The target is an HNH endonuclease 5 domain-containing protein from Sphingobacteriaceae, possibly a single domain of it.

Target sequence: MPQNKLITFRIAIRKNLRTVMSFIDENYILRVDGNAVEPTKDLICMFCASKAAITKEHIIPRWIFEKETDKFFNITLNGHDQTYNKSTIPACDRCNAELLNSLEKTIQTLFSSGNMTNNSYTLENGEDVIRWLEIIDYKFHIMNISKRFLSPKNGDHIPYLKDFPLYILLPNKDYSPYQVLTEIRSVLKRISVKRKVEKINSLVIFTTSNKSRHFFHTLNDFIFLELPKYQLALFYFYKREFDTPEEAHHAAMKIINKVY

Starting binder sequence: SLDDIMKKFKKEMKNLKPKKGEDEKKYVKKIDKIEFKFVKQALEYLKENPSEKDLKKFKEFLRKERKKIMKNIFDIFED

Here is the predicted structure of the unmutated complex.
Amino acid sequence: MPQNKLITFRIAIRKNLRTVMSFIDENYILRVDGNAVEPTKDLICMFCASKAAITKEHIIPRWIFEKETDKFFNITLNGHDQTYNKSTIPACDRCNAELLNSLEKTIQTLFSSGNMTNNSYTLENGEDVIRWLEIIDYKFHIMNISKRFLSPKNGDHIPYLKDFPLYILLPNKDYSPYQVLTEIRSVLKRISVKRKVEKINSLVIFTTSNKSRHFFHTLNDFIFLELPKYQLALFYFYKREFDTPEEAHHAAMKIINKVY
Amino acid sequence: SLDDIMKKFKKEMKNLKPKKGEDEKKYVKKIDKIEFKFVKQALEYLKENPSEKDLKKFKEFLRKERKKIMKNIFDIFED
């Protein structure tokens, strides 16, 4: 049953959280020698720390795109164009193909039903969508660190780069090693436990006809994803709750209009 | 000296203890302040007293201390 596989997935994450965080710390964040080369050997699953059968897990699952989408295409991730096929993290075959896939099949059924409006799904189904978005957010964090995604060519960048790290410890920088690691740990902990949601109003669903843009965005307080195959977009607030769906919709539209 | 700067950093970190129930993010910012002060002092010393031996010593010390600090944060805020 999909629910039993999700429980197994959470337990595997919770049991191995320290091992995963230690790997991230040693191999992606705290390279003070200036050689922040992404590791290609001795990889572990970013969910359960397994060393067996490591695959490339896409940040954004392929099934949200139309079947006819070109084999090679770009997506926009947090304002940066990236090749879809390279937008991956390491994950073992079990976490990827078996455990996570069971959740994603449930989500695909919800989207295909045509009932994904702000008021057309059960609390349990909304919780599943929220969990799925939180897992994508975690994958975003791992990819950003491992691929130096947060180190734009012409702006502020993550301090783990080749140059000696004096500026990475400046108090006015957004990304210290400790802050980055703390943020990832928080996200990983969120997906490692069963979440109870008293209100699902923090999940906002939009209909859209925009198929020419594959826009995916996460920030510390929210995630926004376009789903081209389904003509939907999802906006989820991590830290805010709302009394009504209308309040959440207005709050999300303010952010969308200001940022985009 | 570089050893004196390193000893001062260790003492400040030993004296830094989170209050019971303290927010992880707030505690991390306290660590950031202490480490920034240390790194700035160490790099200013190394700039005025260039030494490949001392630079290697500083880098290894920083790597070791950051690993220890990260482990401690995990232990304090695990739950």
């Amino acid at each position: 049953m999909p629910q039993n596989k999700l429980i197994t997935f959470r337990i595997a994450i919770r049991k191995n959280l320290r091992t995963v965080m230690s790997f991230i710390d040693e191999n992606y964040i705290l390279r003070v020698d200036g050689n922040a080369v992404e590791p290609t050997k001795d990889l572990i699953c970013m969910f359960c720390a397994s060393k067996a059968a490591i695959t490339k897990e896409h940040i954004i699952p392929r099934w949200i795109f139309e079947k006819e989408t070109d084999k090679f295409f770009n997506i926009t991730l947090n304002g940066h164009d990236q090749t879809y096929n390279k937008s991956t993290i390491p994950a073992c075959d079990r976490c990827n193909a078996e455990l996570l896939n069971s959740l994603e099949k449930t989500i695909q059924t919800l989207f295909s039903s045509g009932n994904m409006t702000n008021n057309s799904y059960t609390l349990e189904n909304g919780e599943d969508v929220i969990r799925w978005l939180e897992i994508i957010d975690y994958k975003f964090h791992i990819m950003n660190i491992s691929k130096r995604f947060l180190s734009p060519k012409n702006g502020d960048h993550i301090p783990y780069l080749k140059d000696f790290p004096l500026y990475i410890l400046l108090p006015n920088k957004d990304y210290s090693p400790y802050q980055v690691l703390t943020e990832i740990r928080s996200v990983l902990k969120r997906i490692s436990v069963k979440r109870k949601v008293e209100k699902i109003n923090s999940l906002v669903i939009f209909t859209t006809s925009n198929k020419s843009r594959h826009f995916f965005h996460t920030l510390n307080d929210f995630i926004f994803l376009e789903l081209p195959k389904y003509q939907l977009a999802l906006f989820y607030f991590y830290k805010r709750e709302f009394d009504t769906p209308e309040e959440a919709h207005h709050a999300a539209m303010k952010i969308i209009n200001k940022v985009y | 000296s570089l050893d004196d700067i390193m000893k001062k950093f260790k003492k400040e970190m030993k004296n830094l203890k989170p209050k019971k129930g303290e927010d992880e993010k707030k505690y991390v910012k306290k660590i950031d302040k202490i480490e920034f002060k240390f790194v700035k002092q160490a790099l200013e010393y190394l700039k005025e007293n260039p030494s490949e031996k001392d630079l290697k010593k500083f880098k290894e010390f920083l790597r070791k201390e950051r690993k220890k600090i990260m482990k401690n944060i995990f232990d304090i805020f695990e739950d």

The structures and all effects on binding come from a prediction model and are presumably reasonable guesses, but none has been measured.

Design 1 swaps Phe74Ile in the binder's third helix and is predicted to be neutral. The phenylalanine lies against target Met21 and Arg185, whereas the shorter isoleucine reaches only Met21. Binder Arg66 and Met70 pick up contacts that may offset the difference. The starting design remains the incumbent.

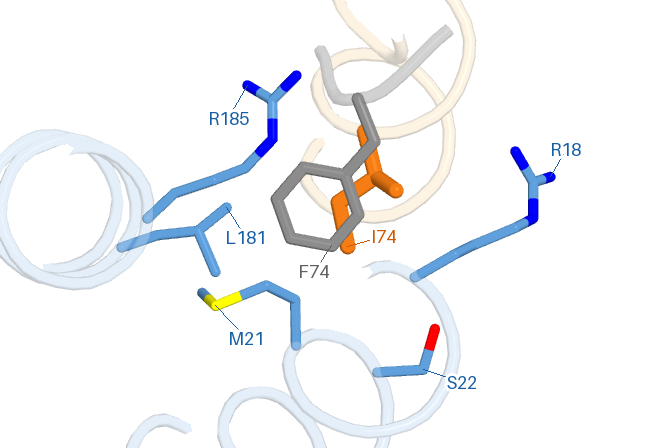
Phe74Ile near target Met21 and Arg185, with the old side chain in gray, the new one in orange and target residues in blue. The close-ups each come from a single predicted structure, whose polar contacts are dashed; a bond that most other predictions lack is treated as absent in the text.

Design 2, with Glu78Phe in the binder's tail, ranks level with the incumbent. A salt bridge to target Arg18 gives way to packing against target Leu17 and Arg185. The charged and nonpolar contacts appear to be of similar worth, and Glu78 stays.

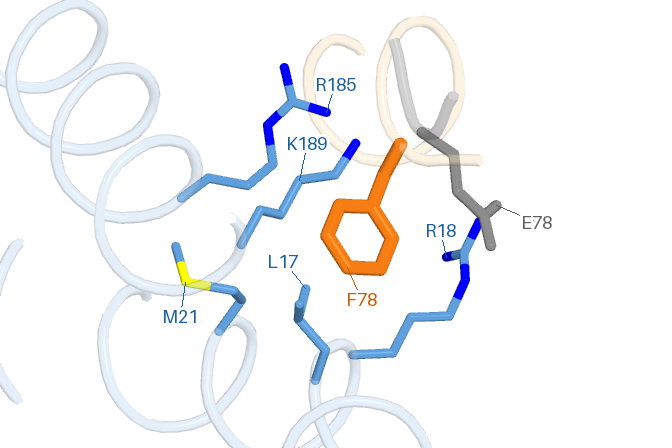
Glu78Phe beside target Leu17, Arg18 and Arg185.

Met70Phe, in design 3, brings no clear predicted change. This third-helix methionine touches target Tyr178 and Leu181; the ring keeps Leu181 but exchanges Tyr178 for Met21 and Asp25. The site seems to accept either large hydrophobic side chain, and the swap is not retained.

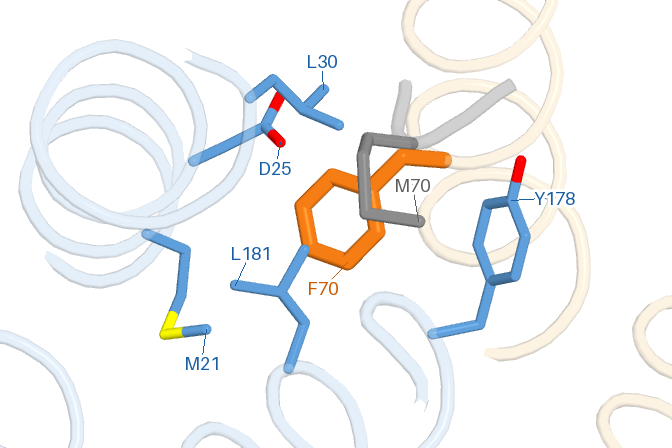
Met70Phe among target Met21, Asp25, Tyr178 and Leu181.

Design 4 combines Glu35Met and Ile69Phe for a predicted gain, and becomes the incumbent. From the second and third helices respectively, both positions contact target Tyr178 before and after. Met35 gives up the glutamate's hydrogen bond to it, and the binder's Glu78 loses its salt bridge. More extensive nonpolar packing around the tyrosine may outweigh these costs, although neither swap can be credited alone.

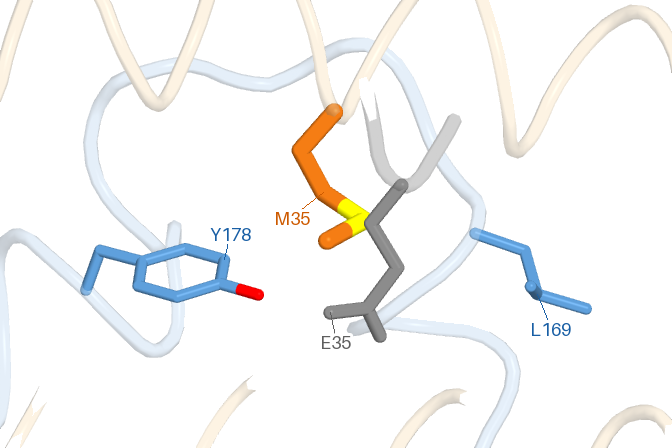
Glu35Met with target Leu169 and Tyr178.

Design 5 introduces Leu46Phe and Phe58Lys and ranks far lower. In the incumbent, the backbone at second-helix Leu46 hydrogen-bonds with target Tyr160, and third-helix Phe58 rests on target Phe164. The variant cannot be placed reliably on the target. A charge in place of an aromatic contact is a plausible cause, as is crowding at position 46, and both swaps are dropped.

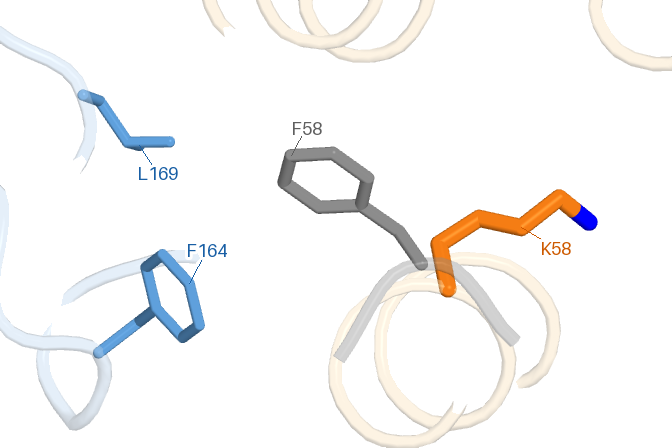
Phe58Lys near target Phe164 and Leu169, with the variant superimposed on the earlier design's pose.

Pairing Leu46Val with Ile73Phe in design 6 gives a large predicted loss. The modelled binding mode is again uncertain, so the new contacts cannot be read. Valine is less suited to a helix than leucine, and a rigid ring may fit poorly where third-helix Ile73 meets target Arg185. The incumbent is unchanged.

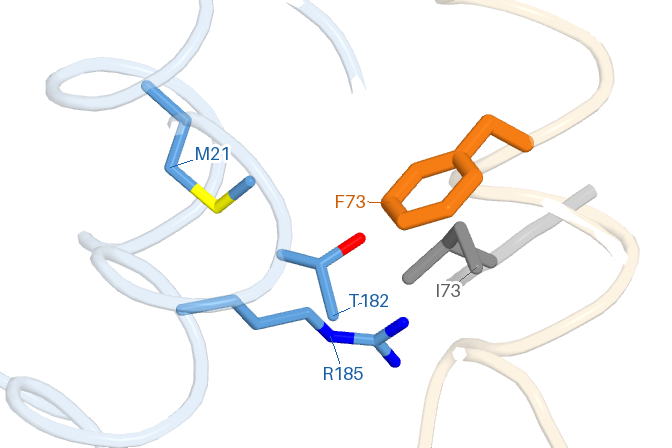
Ile73Phe beside target Met21, Thr182 and Arg185.

Design 7, carrying Lys59Ile and Phe69Tyr, is predicted to be strongly deleterious and is discarded. Lys59, in the third helix, forms a salt bridge with target Asp163 and leans on Phe164, and isoleucine cannot supply that charge. Tyr69 adds a hydroxyl to the ring that contacts target Tyr178. No dependable pose emerges to show which matters more.

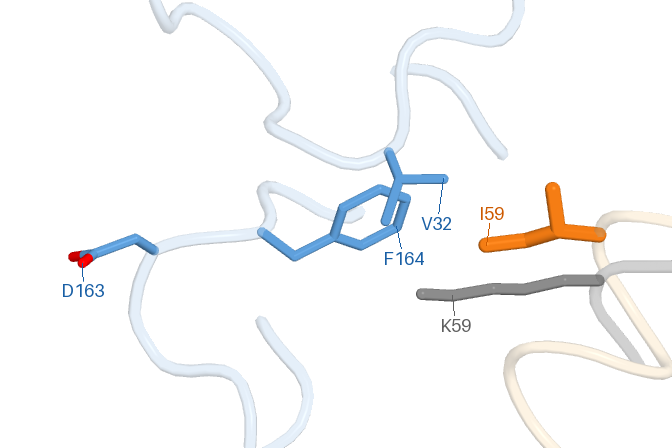
Lys59Ile near target Asp163 and Phe164.

Design 8 makes the swaps Phe36Tyr and Arg66His and ranks higher, replacing the incumbent. In the second helix, Tyr36 does not consistently reach the target, whereas the phenylalanine touched Leu170 and Pro171. In the third, His66 turns the arginine's salt bridge with target Asp25 into a hydrogen bond and keeps its packing on Leu30, Pro177 and Tyr178. Target Leu181 now meets binder Phe69 instead. The compact ring may suit this largely nonpolar site, but its effect is not isolated.

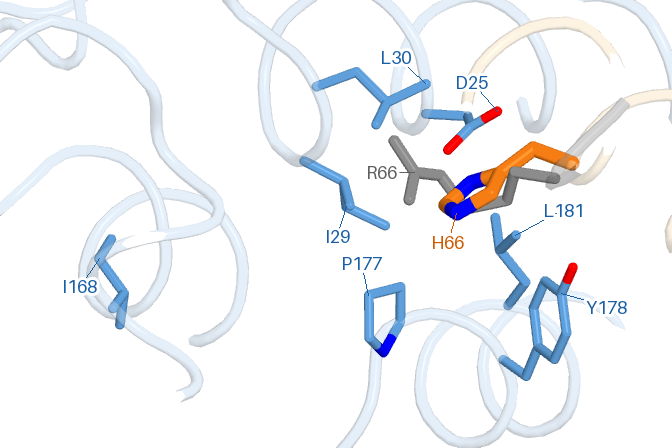
Arg66His among target Asp25, Leu30, Pro177, Tyr178 and Leu181.

With Lys47Ile and Ile73Asp, design 9 ranks much lower and is set aside. Position 47, in the second helix, touches target Ile158 with either side chain. Asp73, however, loses both the packing and the backbone hydrogen bond that Ile73 makes with target Arg185. This is the likelier source of the drop, and it suggests that a nearby arginine does not necessarily call for an acidic partner.

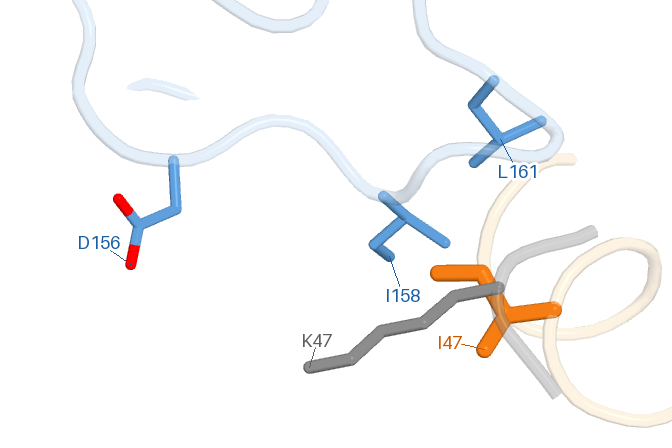
Lys47Ile beside target Ile158.

Design 10 has the single third-helix swap Arg63Lys, which is predicted to be neutral. Arginine forms a salt bridge with target Glu26 and lies against Leu30, while lysine only grazes Leu30 and Val32. That particular bridge therefore seems dispensable, at least when the positive charge is preserved. Arg63 stays.

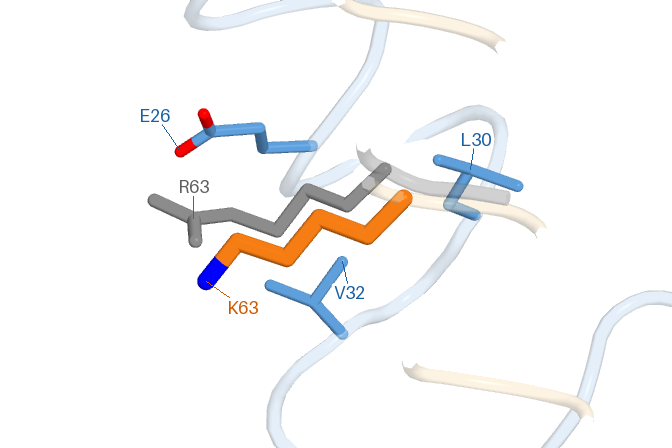
Arg63Lys near target Glu26, Leu30 and Val32.

A large predicted loss follows Arg63Tyr and Asp79Glu in design 11. Tyr63 keeps the contact with target Leu30 and hydrogen-bonds to its backbone, but has no charge to offer Glu26. The binder's last residue is peripheral as either acid. Binder Lys47, Pro50 and Phe69 also lose contacts, which suggests a shift in how the helices sit. Neither swap is kept.

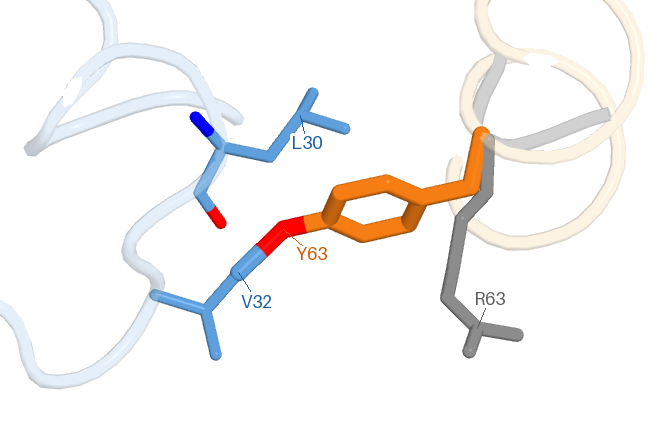
Arg63Tyr beside target Leu30 and Val32, with the old binder superimposed on the new pose.

Design 12 joins Tyr36Ala to Arg63Glu and also ranks far below the incumbent, which stands. Position 36 has no persistent target contact before or after. Glu63 disengages from the target, possibly repelled by its Glu26, and binder Lys47 and Pro50 again lose their partners. The designs varying position 63 are consistent with a preference for positive charge, though both losses involve a second swap.

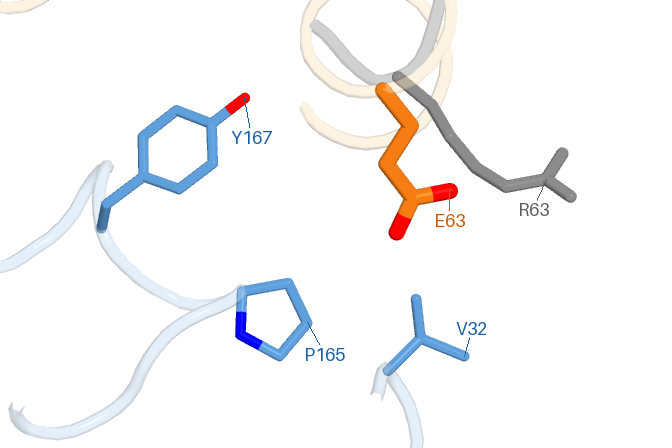
Arg63Glu near target Val32, Pro165 and Tyr167, with the old binder superimposed on the new pose.

Tyr36Thr with Leu62Tyr, in design 13, is predicted to be deleterious and is not adopted. Thr36 likewise makes no lasting contact. In the third helix, Leu62 touches target Phe164, whereas Tyr62 meets Leu169, and binder His66, Phe69 and Met70 each lose a packing partner. The larger ring may displace these neighbors, or the β-branched threonine may unsettle its own helix.

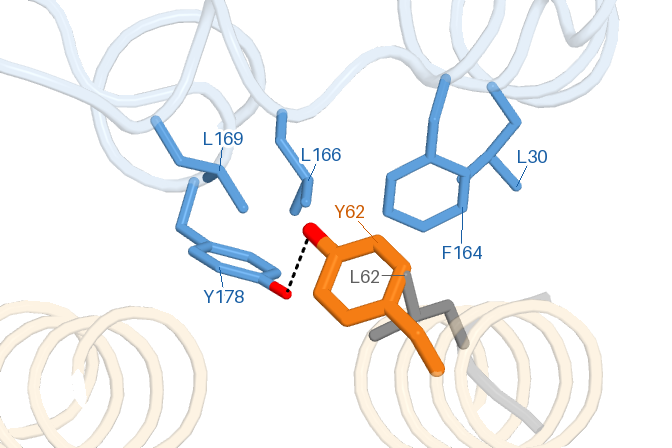
Leu62Tyr among target Leu30, Phe164 and Leu169.

Design 14 carries Met35Tyr alone and yields a large predicted gain, making it the incumbent. Methionine touches only target Tyr178, while the tyrosine also spreads across Leu169, Ser176 and Pro177. Next door, binder Tyr36 gains a hydrogen bond to the backbone of target Lys173, although binder Asp75 loses its salt bridge to Arg18. A broad ring probably fills this patch better than the slender methionine does.

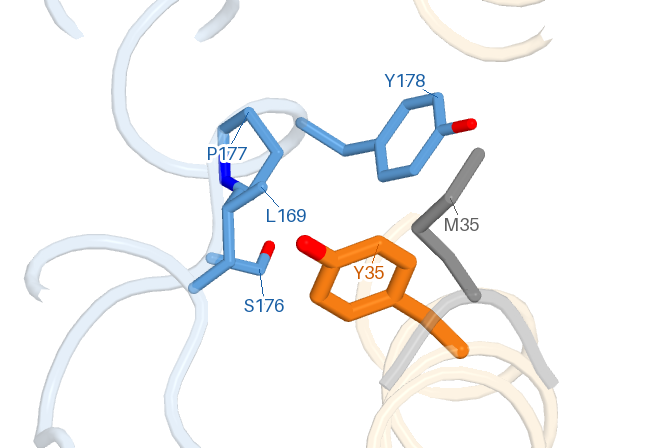
Met35Tyr against target Leu169, Ser176, Pro177 and Tyr178.

Design 15 combines Leu62Ile and Phe74Trp and ranks far lower. Ile62 settles on target Phe164, which the leucine only brushes in the incumbent. Trp74 meets the same target residues as Phe74, namely Leu17, Arg18, Met21 and Arg185, so its added bulk finds no new partner. Binder Tyr36, Leu55 and His66 lose contacts, and the pair is dropped.

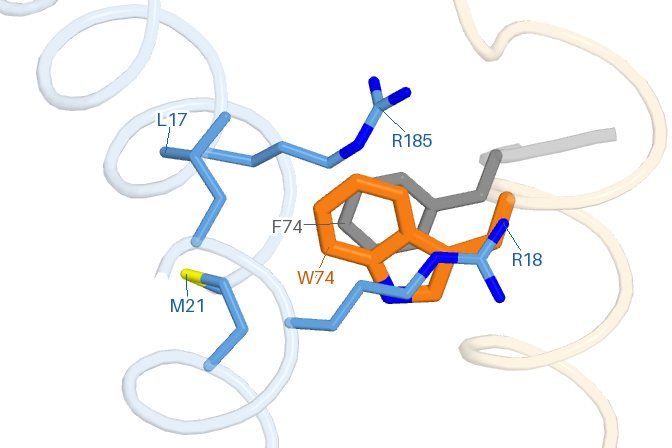
Phe74Trp, as modelled alongside Leu62Ile, with target Leu17, Arg18, Met21 and Arg185.

In design 16, Phe74Trp by itself produces a large predicted loss, so it could account for the preceding result. Its own partners are again unchanged, but binder Met70 loses target Ser22 and Asp25, and Tyr36 loses its hydrogen bond to Lys173. Since the smaller isoleucine is tolerated in the starting design, the indole is probably too large for this site. Phe74 stays.

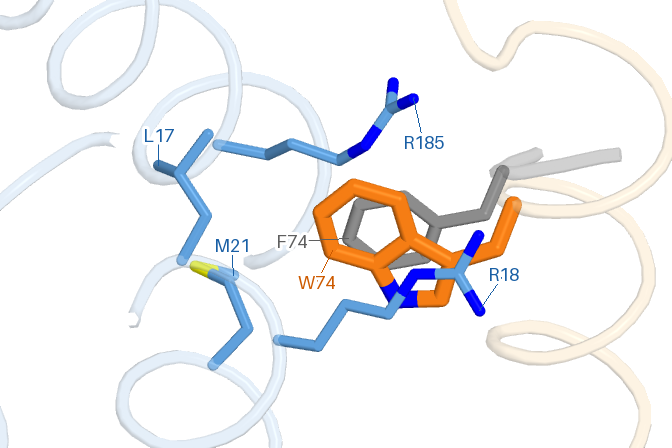
Phe74Trp as a single swap, with target Leu17, Arg18, Met21 and Arg185.

Design 17, with Lys25Arg and Asp79Lys, ranks lower and leaves the incumbent in place. Second-helix Lys25 sits near the like-charged target Lys239. Arginine adds a salt bridge to target Glu183 and a hydrogen bond to Asn220, but lies close to both Lys239 and Arg190. Lys79 loses the aspartate's slight contact with target Lys189, and binder Leu43, Leu55 and Phe77 also lose contacts. Repulsion from these basic surfaces may outweigh the new polar bonds.

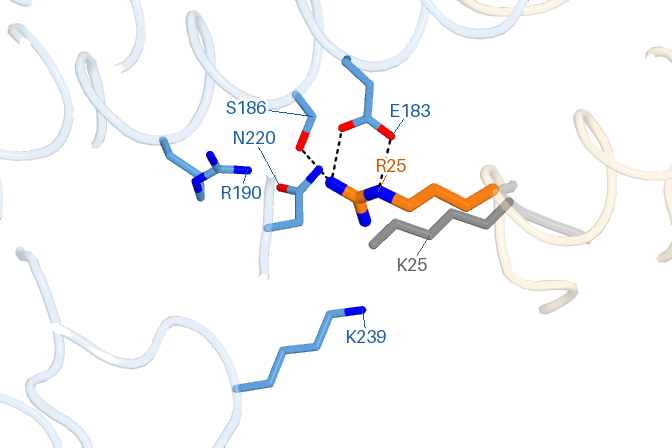
Lys25Arg among target Glu183, Arg190, Asn220 and Lys239.

The best design overall is design 14, which ranks far higher than the start and has a confidently predicted interface. It carries Glu35Tyr, Phe36Tyr, Arg66His and Ile69Phe.

Final binder sequence: SLDDIMKKFKKEMKNLKPKKGEDEKKYVKKIDKIYYKFVKQALEYLKENPSEKDLKKFKEFLRKEHKKFMKNIFDIFED

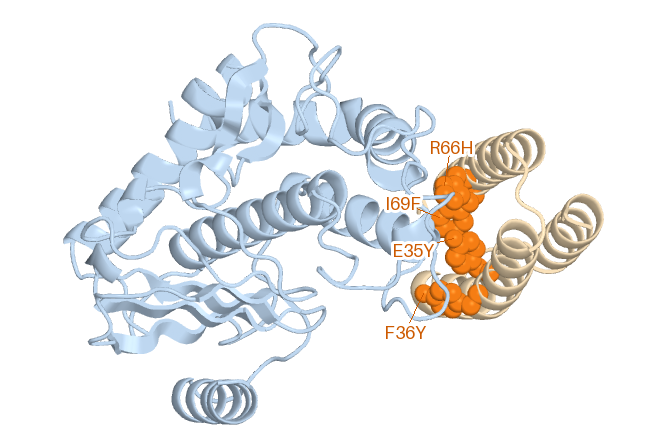
The final complex, with the target in pale blue, the binder in pale orange and side chains that differ from the start as orange spheres.

The predictions favor a binder that surrounds target Tyr178 with nonpolar and aromatic side chains. The clearest preference is for tyrosine at binder position 35, spanning target Leu169 and Ser176 to Tyr178. Val28, Ile31, His66 and Phe69 complete this cluster, with His66 and Tyr36 adding hydrogen bonds, though the swaps at 36, 66 and 69 are favored only as parts of pairs. On one flank, binder Leu43, Leu55 and Phe58 cover the hydrophobic stretch from target Leu161 to Leu170. On the other, medium to large hydrophobic side chains at 70, 73 and 74 suit the surface around target Met21, Leu181 and Arg185. Basic residues appear preferable at 59 and 63, near the target's acidic groups.

The predictions most clearly disfavor tryptophan at binder position 74. On the weaker evidence of paired swaps, they also argue against replacing Leu46, Leu62 or Ile73, placing a charge at 58, removing the positive charge at 59 or 63, and putting a basic residue at 79, near target Lys189.